Biochemist: The target is a DUF1436 family protein: MNFDFKDVTVYVDKSNDLFFVPHGIWTVHKVTAEVNNIVELRHPYNTEELQSVIEESFKRCYSQEVDNDFPKVTAIEKHLKIKGYKKAIKNKKVVNLHWDEEGYQVTPTTYSDKKGYVHQEGNTFFLGKELNESSLAEALLKAIRLSEN

The starting antibody Fv, numbered sequentially along its heavy (HC) and light (LC) chains, is: VH: DVQLQESGPSLVKPSQTLSLTCSVTGDSISLEFLSWIRKFPGNRLEYMGYVSTKGSTYYNPSLKSRISITRDTSKNQYYLDLNSVTTEDTATYYCANYQLEYWGQGTLVTVSA VL: DIVLTQSPATLSVTPGNSVSLSCRASQSVVNFLHWYQQKSHESPRLLIKFASNLVSGIPSRFSGSGSGTDFTLSINSVETEDFGMYFCQQSLEDPPTFGGGTKLEIK

Here is the predicted structure of the unmutated complex.
Amino acid sequence: MNFDFKDVTVYVDKSNDLFFVPHGIWTVHKVTAEVNNIVELRHPYNTEELQSVIEESFKRCYSQEVDNDFPKVTAIEKHLKIKGYKKAIKNKKVVNLHWDEEGYQVTPTTYSDKKGYVHQEGNTFFLGKELNESSLAEALLKAIRLSEN
Amino acid sequence: DVQLQESGPSLVKPSQTLSLTCSVTGDSISLEFLSWIRKFPGNRLEYMGYVSTKGSTYYNPSLKSRISITRDTSKNQYYLDLNSVTTEDTATYYCANYQLEYWGQGTLVTVSA
Amino acid sequence: DIVLTQSPATLSVTPGNSVSLSCRASQSVVNFLHWYQQKSHESPRLLIKFASNLVSGIPSRFSGSGSGTDFTLSINSVETEDFGMYFCQQSLEDPPTFGGGTKLEIK
Repeated sequence: MNFDFKDVTVYVDKSNDLFFVPHGIWTVHKVTAEVNNIVELRHPYNTEELQSVIEESFKRCYSQEVDNDFPKVTAIEKHLKIKGYKKAIKNKKVVNLHWDEEGYQVTPTTYSDKKGYVHQEGNTFFLGKELNESSLAEALLKAIRLSEN
Repeated sequence: DVQLQESGPSLVKPSQTLSLTCSVTGDSISLEFLSWIRKFPGNRLEYMGYVSTKGSTYYNPSLKSRISITRDTSKNQYYLDLNSVTTEDTATYYCANYQLEYWGQGTLVTVSA
Repeated sequence: DIVLTQSPATLSVTPGNSVSLSCRASQSVVNFLHWYQQKSHESPRLLIKFASNLVSGIPSRFSGSGSGTDFTLSINSVETEDFGMYFCQQSLEDPPTFGGGTKLEIK
């Protein structure tokens, strides 16, 4: 099963530390979901470091299958060694990074207790197919400011 | 499809508060941020600020503490208040989404004694 | 604030010919540069996002190029409905800022 897109979920804590969660194949359900192959970047960082980690995170997409205990135990819970999804995501924002044939997209989110992290679809940064220097890094920084937890 | 419409007085006296409403109709984009922009005589455009879905704001520093942007989610309405206006605030005022893709038709506000 | 300088201020063109409009930024905006058309008594219309991404519904005779500080909007084979004002806008730094515009007129 092959997908013609890639997704990375970026969790941002209150210290501005970043947790890039690539997506892999969830074979049982024939869809994609988060995998525990997380790239971490601690604040402070510059746009060059941020760009490099974004690129690494996309390289990790489809590098492993979704764990058998997902969604009961999520990748971020395992990475942080915290029991319970709500505890693991406390005070965290989420930004979605997406790639497909039309290029790169960065989407901020708004958290709500009823729906979780809802995409701000109208605030999506459509960057196109060309990656210039720090385009993804700059878009991610702007999306973090637009995101609401 | 979404539609944006500005409304409010077309004439305001110096030192008063300019108050405008942006009404949003069409598809459900009530969770999107809304921006205000103005165009001065002579074709200069100035970004004024935005309000987020949860009510957080950004204001252009050029407007200092004179500006307030608020929303009423129950009415799908957004408001601009600009205090202590002068003739330099004469402009066409627009509301738009955050990415500045969808704009209202604009409303001309003249500040004159 | 990032200053955007557009040139020329006015560009006279015979329909059917091609033109290029320039926008220069006072510092790098990477590719966070967008192009708008505004005709008399209308609101701005977004043409190009992020330097080169043509917006859905905009004719393919419009294209954008550039990165960093120097950007170009090109119109291949200008049509009569293309006359009006053109603005560039940067979205990298807050506040977003606009260029002073180029007027495209018939000649």

Structural biologist: Every structure and binding outcome here is computed rather than measured.

Biochemist: If you tried T to S at HC position 53 and N to R at HC position 97, what would you anticipate for binding? HC T53 grazes target T110 and E148, and HC N97 grazes target G122.

Structural biologist: A predicted improvement, so this variant becomes the parent. HC S53 hydrogen-bonds to target T110 and E148, perhaps because an unbranched side chain positions its hydroxyl more easily. HC R97 still only brushes target G122, while HC F33 gains packing against target E148, and LC F32 against target F125. Either substitution could be responsible.

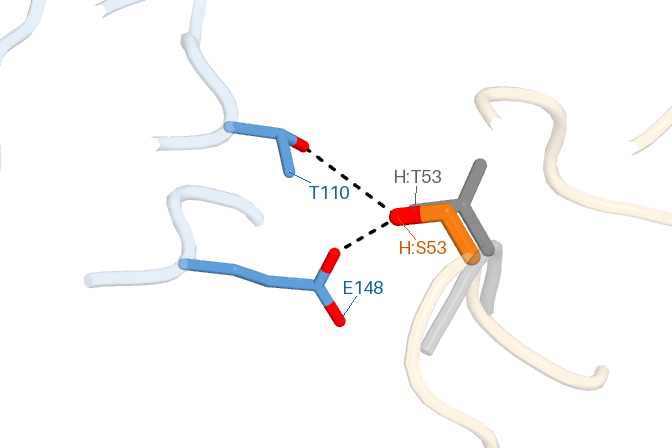
T to S at HC position 53, with the old side chain gray, the new one orange, and target T110 and E148 blue. Throughout, dashed lines are the polar contacts of just the one model drawn; the text counts only contacts that most of the models share.

Biochemist: Is binding gained or reduced with L to P at HC position 31 and L to Y at LC position 92? HC L31 skims target T110 and V118; LC L92 rests against target E138, its backbone hydrogen-bonding to target K142.

Structural biologist: Greatly reduced, in the prediction. LC Y92 keeps those contacts, but HC P31 has no steady partner, and HC K54 loses its hydrogen bond to target N149. Proline may distort the loop.

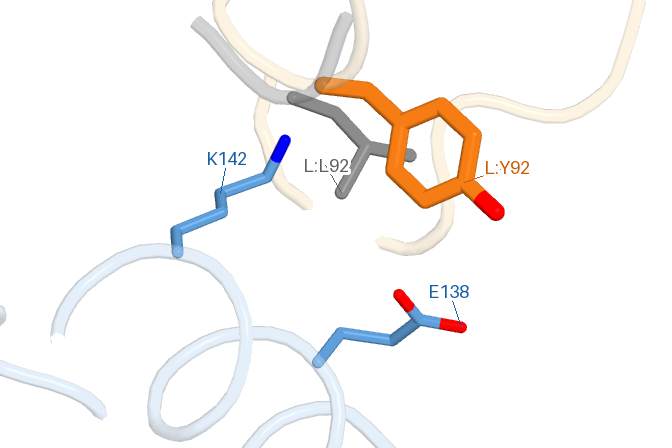
L to Y at LC position 92, with target E138 and K142.

Biochemist: Quick sanity check on L to Y at HC position 31 and F to V at LC position 32: gain, loss, or wash? The leucine's contacts are light, while LC F32 lies against target F125, L127, E138, A139 and K142.

Structural biologist: A large predicted loss. No reliable binding arrangement emerges, so new contacts are unknown. Valine is probably too small to cover the ring's patch, though the tyrosine may contribute.

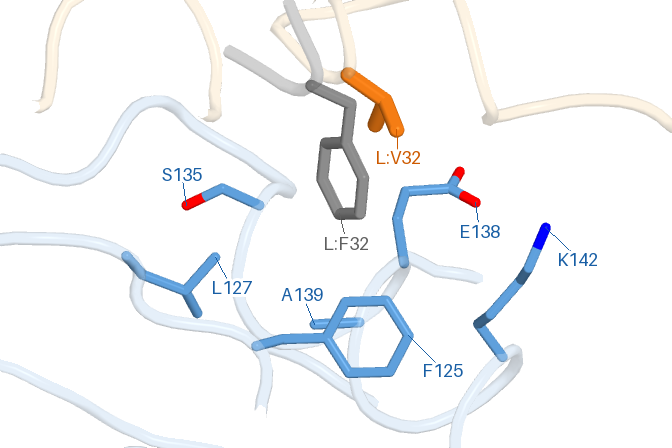
F to V at LC position 32, with target F125, L127, E138, A139 and K142.

Biochemist: Is the variant with S to P at HC position 53 and L to Y at LC position 92 predicted to strengthen or weaken binding? The serine hydrogen-bonds to target T110 and E148; the leucine meets target E138 and K142.

Structural biologist: Predicted to weaken it sharply, leaving the antibody's placement uncertain. Proline lacks the bonding hydroxyl, a plausible cause, but LC Y92 also appears in an earlier decline.

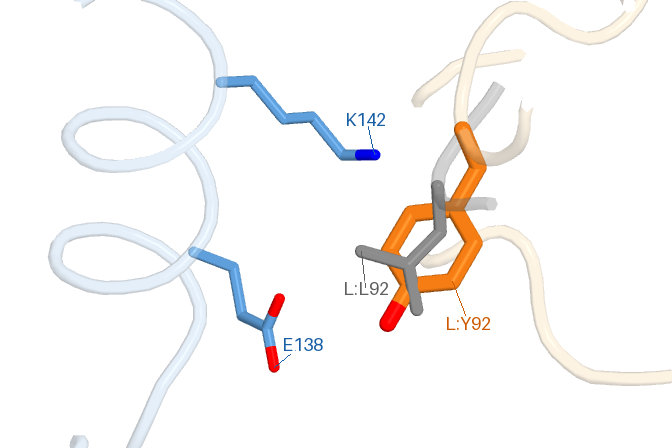
L to Y at LC position 92, beside target E138 and K142.

Biochemist: What would you anticipate from F to R at LC position 50 and D to E at LC position 94? LC F50 covers target F125, F126 and L127; LC D94 just reaches target K142.

Structural biologist: A steep predicted decline, with no dependable docking. Charged arginine probably suits that hydrophobic strand poorly, although its effect isn't isolated.

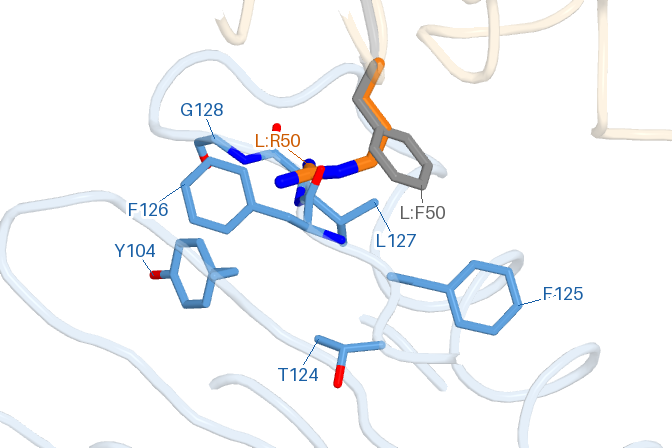
F to R at LC position 50, laid onto the parent's pose, with target F125, F126 and L127.

Biochemist: Is binding gained or reduced with E to Y at HC position 101 and F to P at LC position 50? HC E101 brushes target G122, and LC F50 covers that same strand.

Structural biologist: Much reduced, as modelled. HC Y101 now leans on target F126, but LC P50 hardly reaches target F126 and L127. The added ring apparently cannot make up for the missing one.

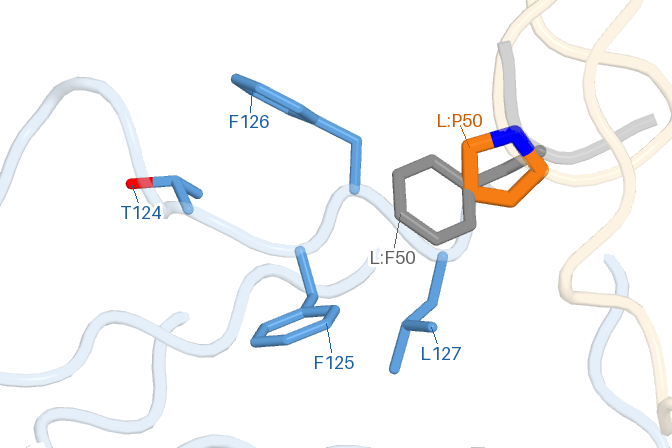
F to P at LC position 50, with target T124, F125, F126 and L127.

Biochemist: Gain, loss, or wash for S to I at HC position 52 and Y to W at HC position 98? HC S52 hydrogen-bonds to target E148; HC Y98 sits against target N123 and L146.

Structural biologist: A heavy computed loss, with a complex too uncertain to read. Isoleucine cannot supply serine's hydroxyl, and either larger side chain might crowd the interface.

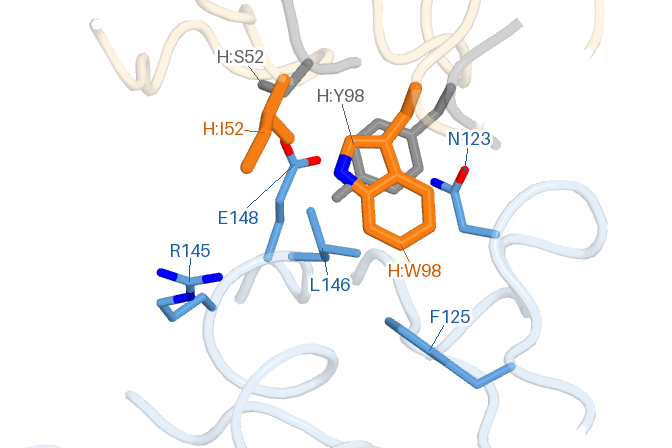
Y to W at HC position 98 and S to I at HC position 52, with target N123, L146 and E148.

Biochemist: Should F to M at HC position 33 and K to R at HC position 54 strengthen or weaken binding? HC F33 contacts target Q120, L146 and E148. HC K54 hydrogen-bonds to the target backbone at Y111 and N149 and, through its own backbone, to target E148.

Structural biologist: They are predicted to weaken it greatly. HC R54 gains a salt bridge to target E148 but loses target N149, HC M33 retains only target L146, and HC S53 loses its bond to target T110. A new charge pair seemingly cannot repay the lost packing and hydrogen bonds.

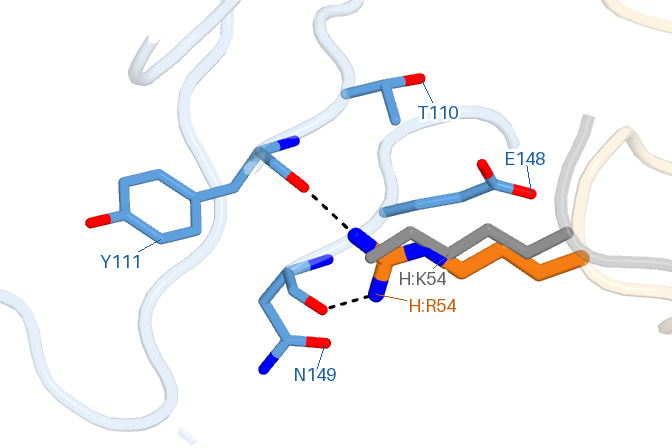
K to R at HC position 54, with target T110, Y111, E148 and N149.

Biochemist: If you tried E to M at HC position 32 and S to N at LC position 91, what would you expect? HC E32 has no steady contact in the parent; the LC S91 backbone hydrogen-bonds to target K142.

Structural biologist: A predicted improvement, and this variant is the new parent. LC N91 keeps the backbone bond. HC M32 settles against target E121, which also gains a salt bridge with HC R97 and a backbone-to-backbone hydrogen bond with HC L31. Removing a negative charge may let this target loop approach, even though it now lies near acidic HC D27. Neither substitution is assessed alone, however.

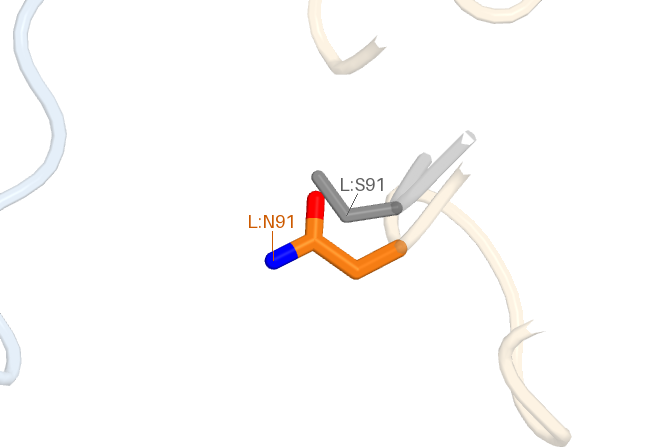
S to N at LC position 91, with no target residue close enough to draw.

Biochemist: Is binding gained or reduced with F to Y at LC position 50 and D to W at LC position 94? LC F50 now rests on target F125 and F126, and LC D94 grazes target K142.

Structural biologist: Predicted binding is severely reduced, with no trustworthy placement. The added hydroxyl may be unwelcome on that hydrophobic patch, or bulky tryptophan may fit poorly near the lysine.

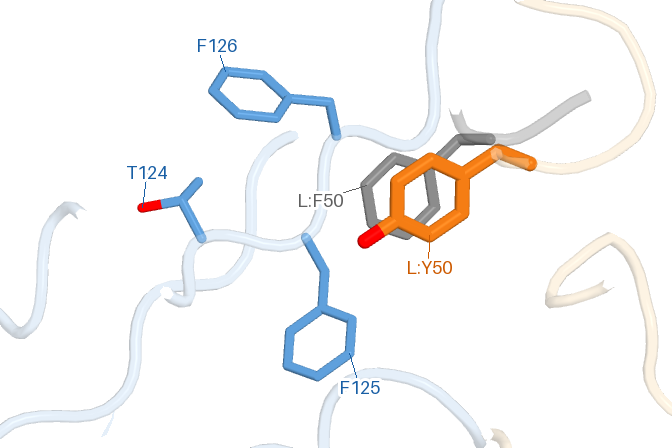
F to Y at LC position 50, with target T124, F125 and F126.

Biochemist: Quick check on D to E at HC position 27 and N to S at LC position 53: gain, loss, or wash? HC D27 is near target E121, and LC N53 skims target F126.

Structural biologist: A predicted wash, so the parent stays. HC E27 preserves the like-charge pairing, and LC S53 has no steady partner. HC Y98 gains a hydrogen bond to target K142 while HC Q99 loses one to target N123, possibly cancelling out.

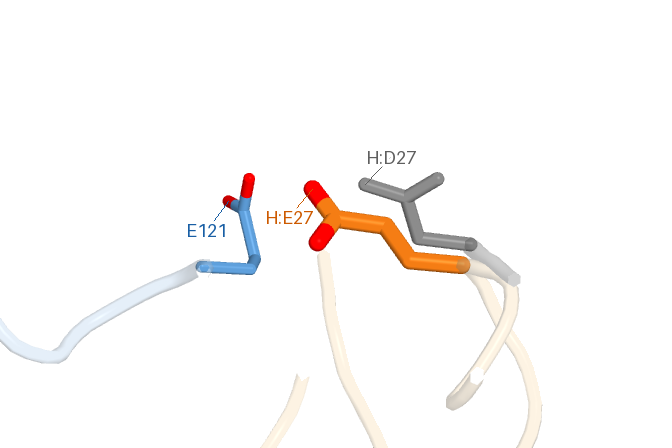
D to E at HC position 27, with target E121.

Biochemist: Is E to L at HC position 101 with F to L at LC position 32 predicted to strengthen or weaken binding? The glutamate brushes target G122; the phenylalanine spans target F125, E138, A139 and K142.

Structural biologist: Predicted to weaken it. HC L101 makes no stable contact, and LC L32 keeps only target F125. LC V30 picks up target E138, but HC L31 lets go of target V118 and E121. Leucine probably cannot bridge strand and helix as the ring does.

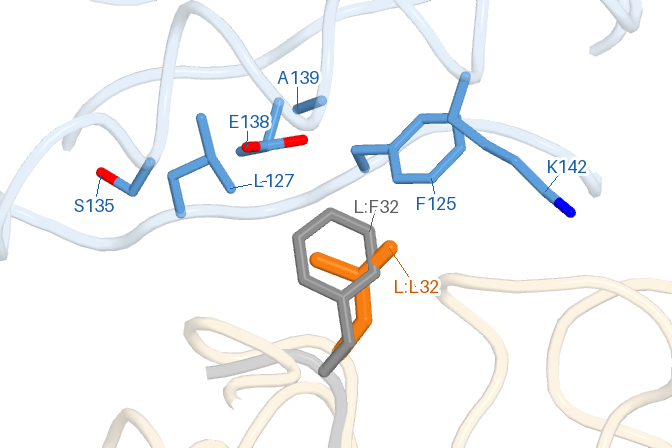
F to L at LC position 32, with target F125, E138, A139 and K142.

Biochemist: What would you anticipate from Y to H at HC position 98 and K to Y at LC position 49? HC Y98 contacts target N123 and L146; LC K49, in the framework, lies against target F126.

Structural biologist: A decline in predicted binding. Both replacements keep those contacts, and HC H98 adds a hydrogen bond to target N123, so local contacts don't explain it. The cost may lie at target E121, which loses its interactions with HC L31, M32 and R97.

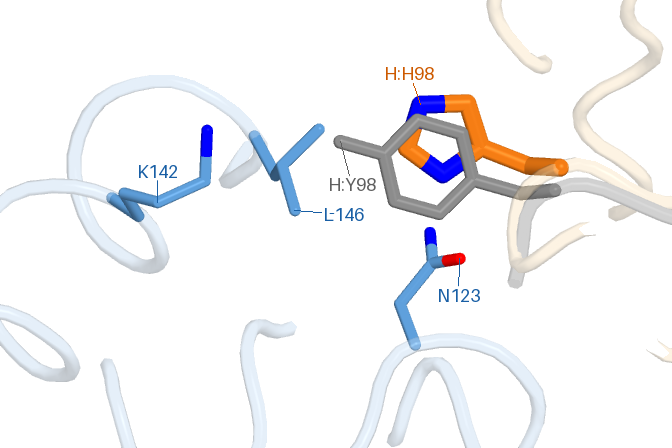
Y to H at HC position 98, with target N123, K142 and L146.

Biochemist: Is binding gained or reduced with S to R at HC position 52 and D to N at LC position 94? The serine hydrogen-bonds to target E148; the aspartate lightly touches target K142.

Structural biologist: Greatly reduced, by prediction, and no credible pose emerges. Arginine may be too long for the serine's site despite its complementary charge, and neutralizing the aspartate may weaken attraction to the lysine.

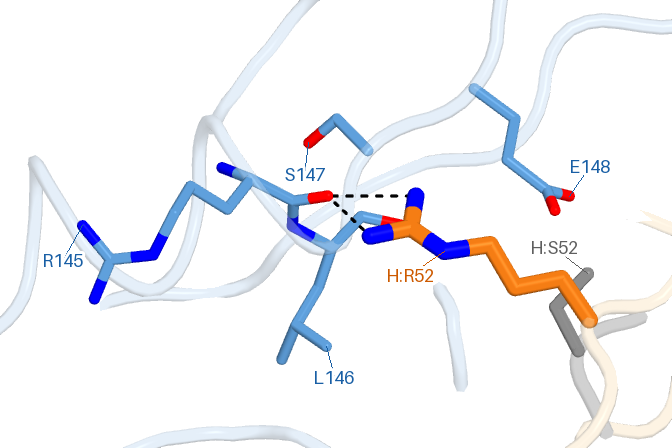
S to R at HC position 52, with target R145, L146, S147 and E148.

Biochemist: Which design comes out best overall?

Structural biologist: The one carrying E to M at HC position 32, T to S at HC position 53, N to R at HC position 97 and S to N at LC position 91. It has a confidently modelled interface and far better predicted binding than the start: VH: DVQLQESGPSLVKPSQTLSLTCSVTGDSISLMFLSWIRKFPGNRLEYMGYVSSKGSTYYNPSLKSRISITRDTSKNQYYLDLNSVTTEDTATYYCARYQLEYWGQGTLVTVSA VL: DIVLTQSPATLSVTPGNSVSLSCRASQSVVNFLHWYQQKSHESPRLLIKFASNLVSGIPSRFSGSGSGTDFTLSINSVETEDFGMYFCQQNLEDPPTFGGGTKLEIK

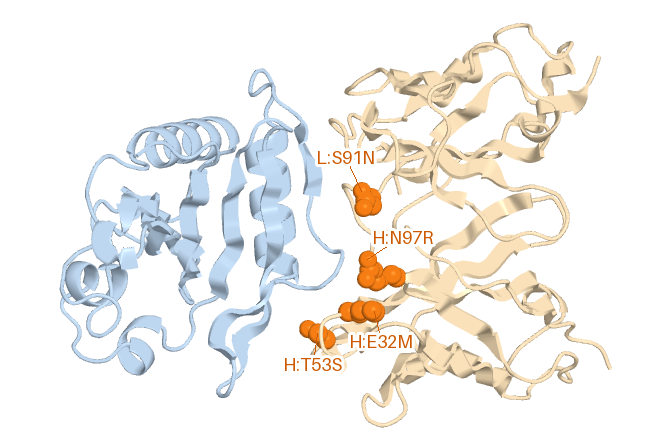
The final complex, with the target pale blue, the binder pale orange and the substituted side chains as orange spheres.

Biochemist: What does this target want from a binder?

Structural biologist: The predictions favor phenylalanines at LC 32, between the target's strand and helix, at LC 50, on target F125 and F126, and at HC 33, joining HC Y98 on target L146. Around target E148, they favor small hydroxyl side chains at HC 52 and 53 and lysine at HC 54. Target E121 appears best served by uncharged methionine at HC 32 and positive arginine at HC 97. HC Q99 hydrogen-bonds along the target backbone from G122 to T124, and the backbones of LC 91 and 92 hold target K142.

They disfavor prolines in the contact loops, smaller replacements for those rings, bulk at HC 52 and changes that loosen the hold on target E121. Variants altering HC L31, LC L92 or LC D94 also fare poorly. Because the substitutions all come in pairs, each single-position preference remains an inference.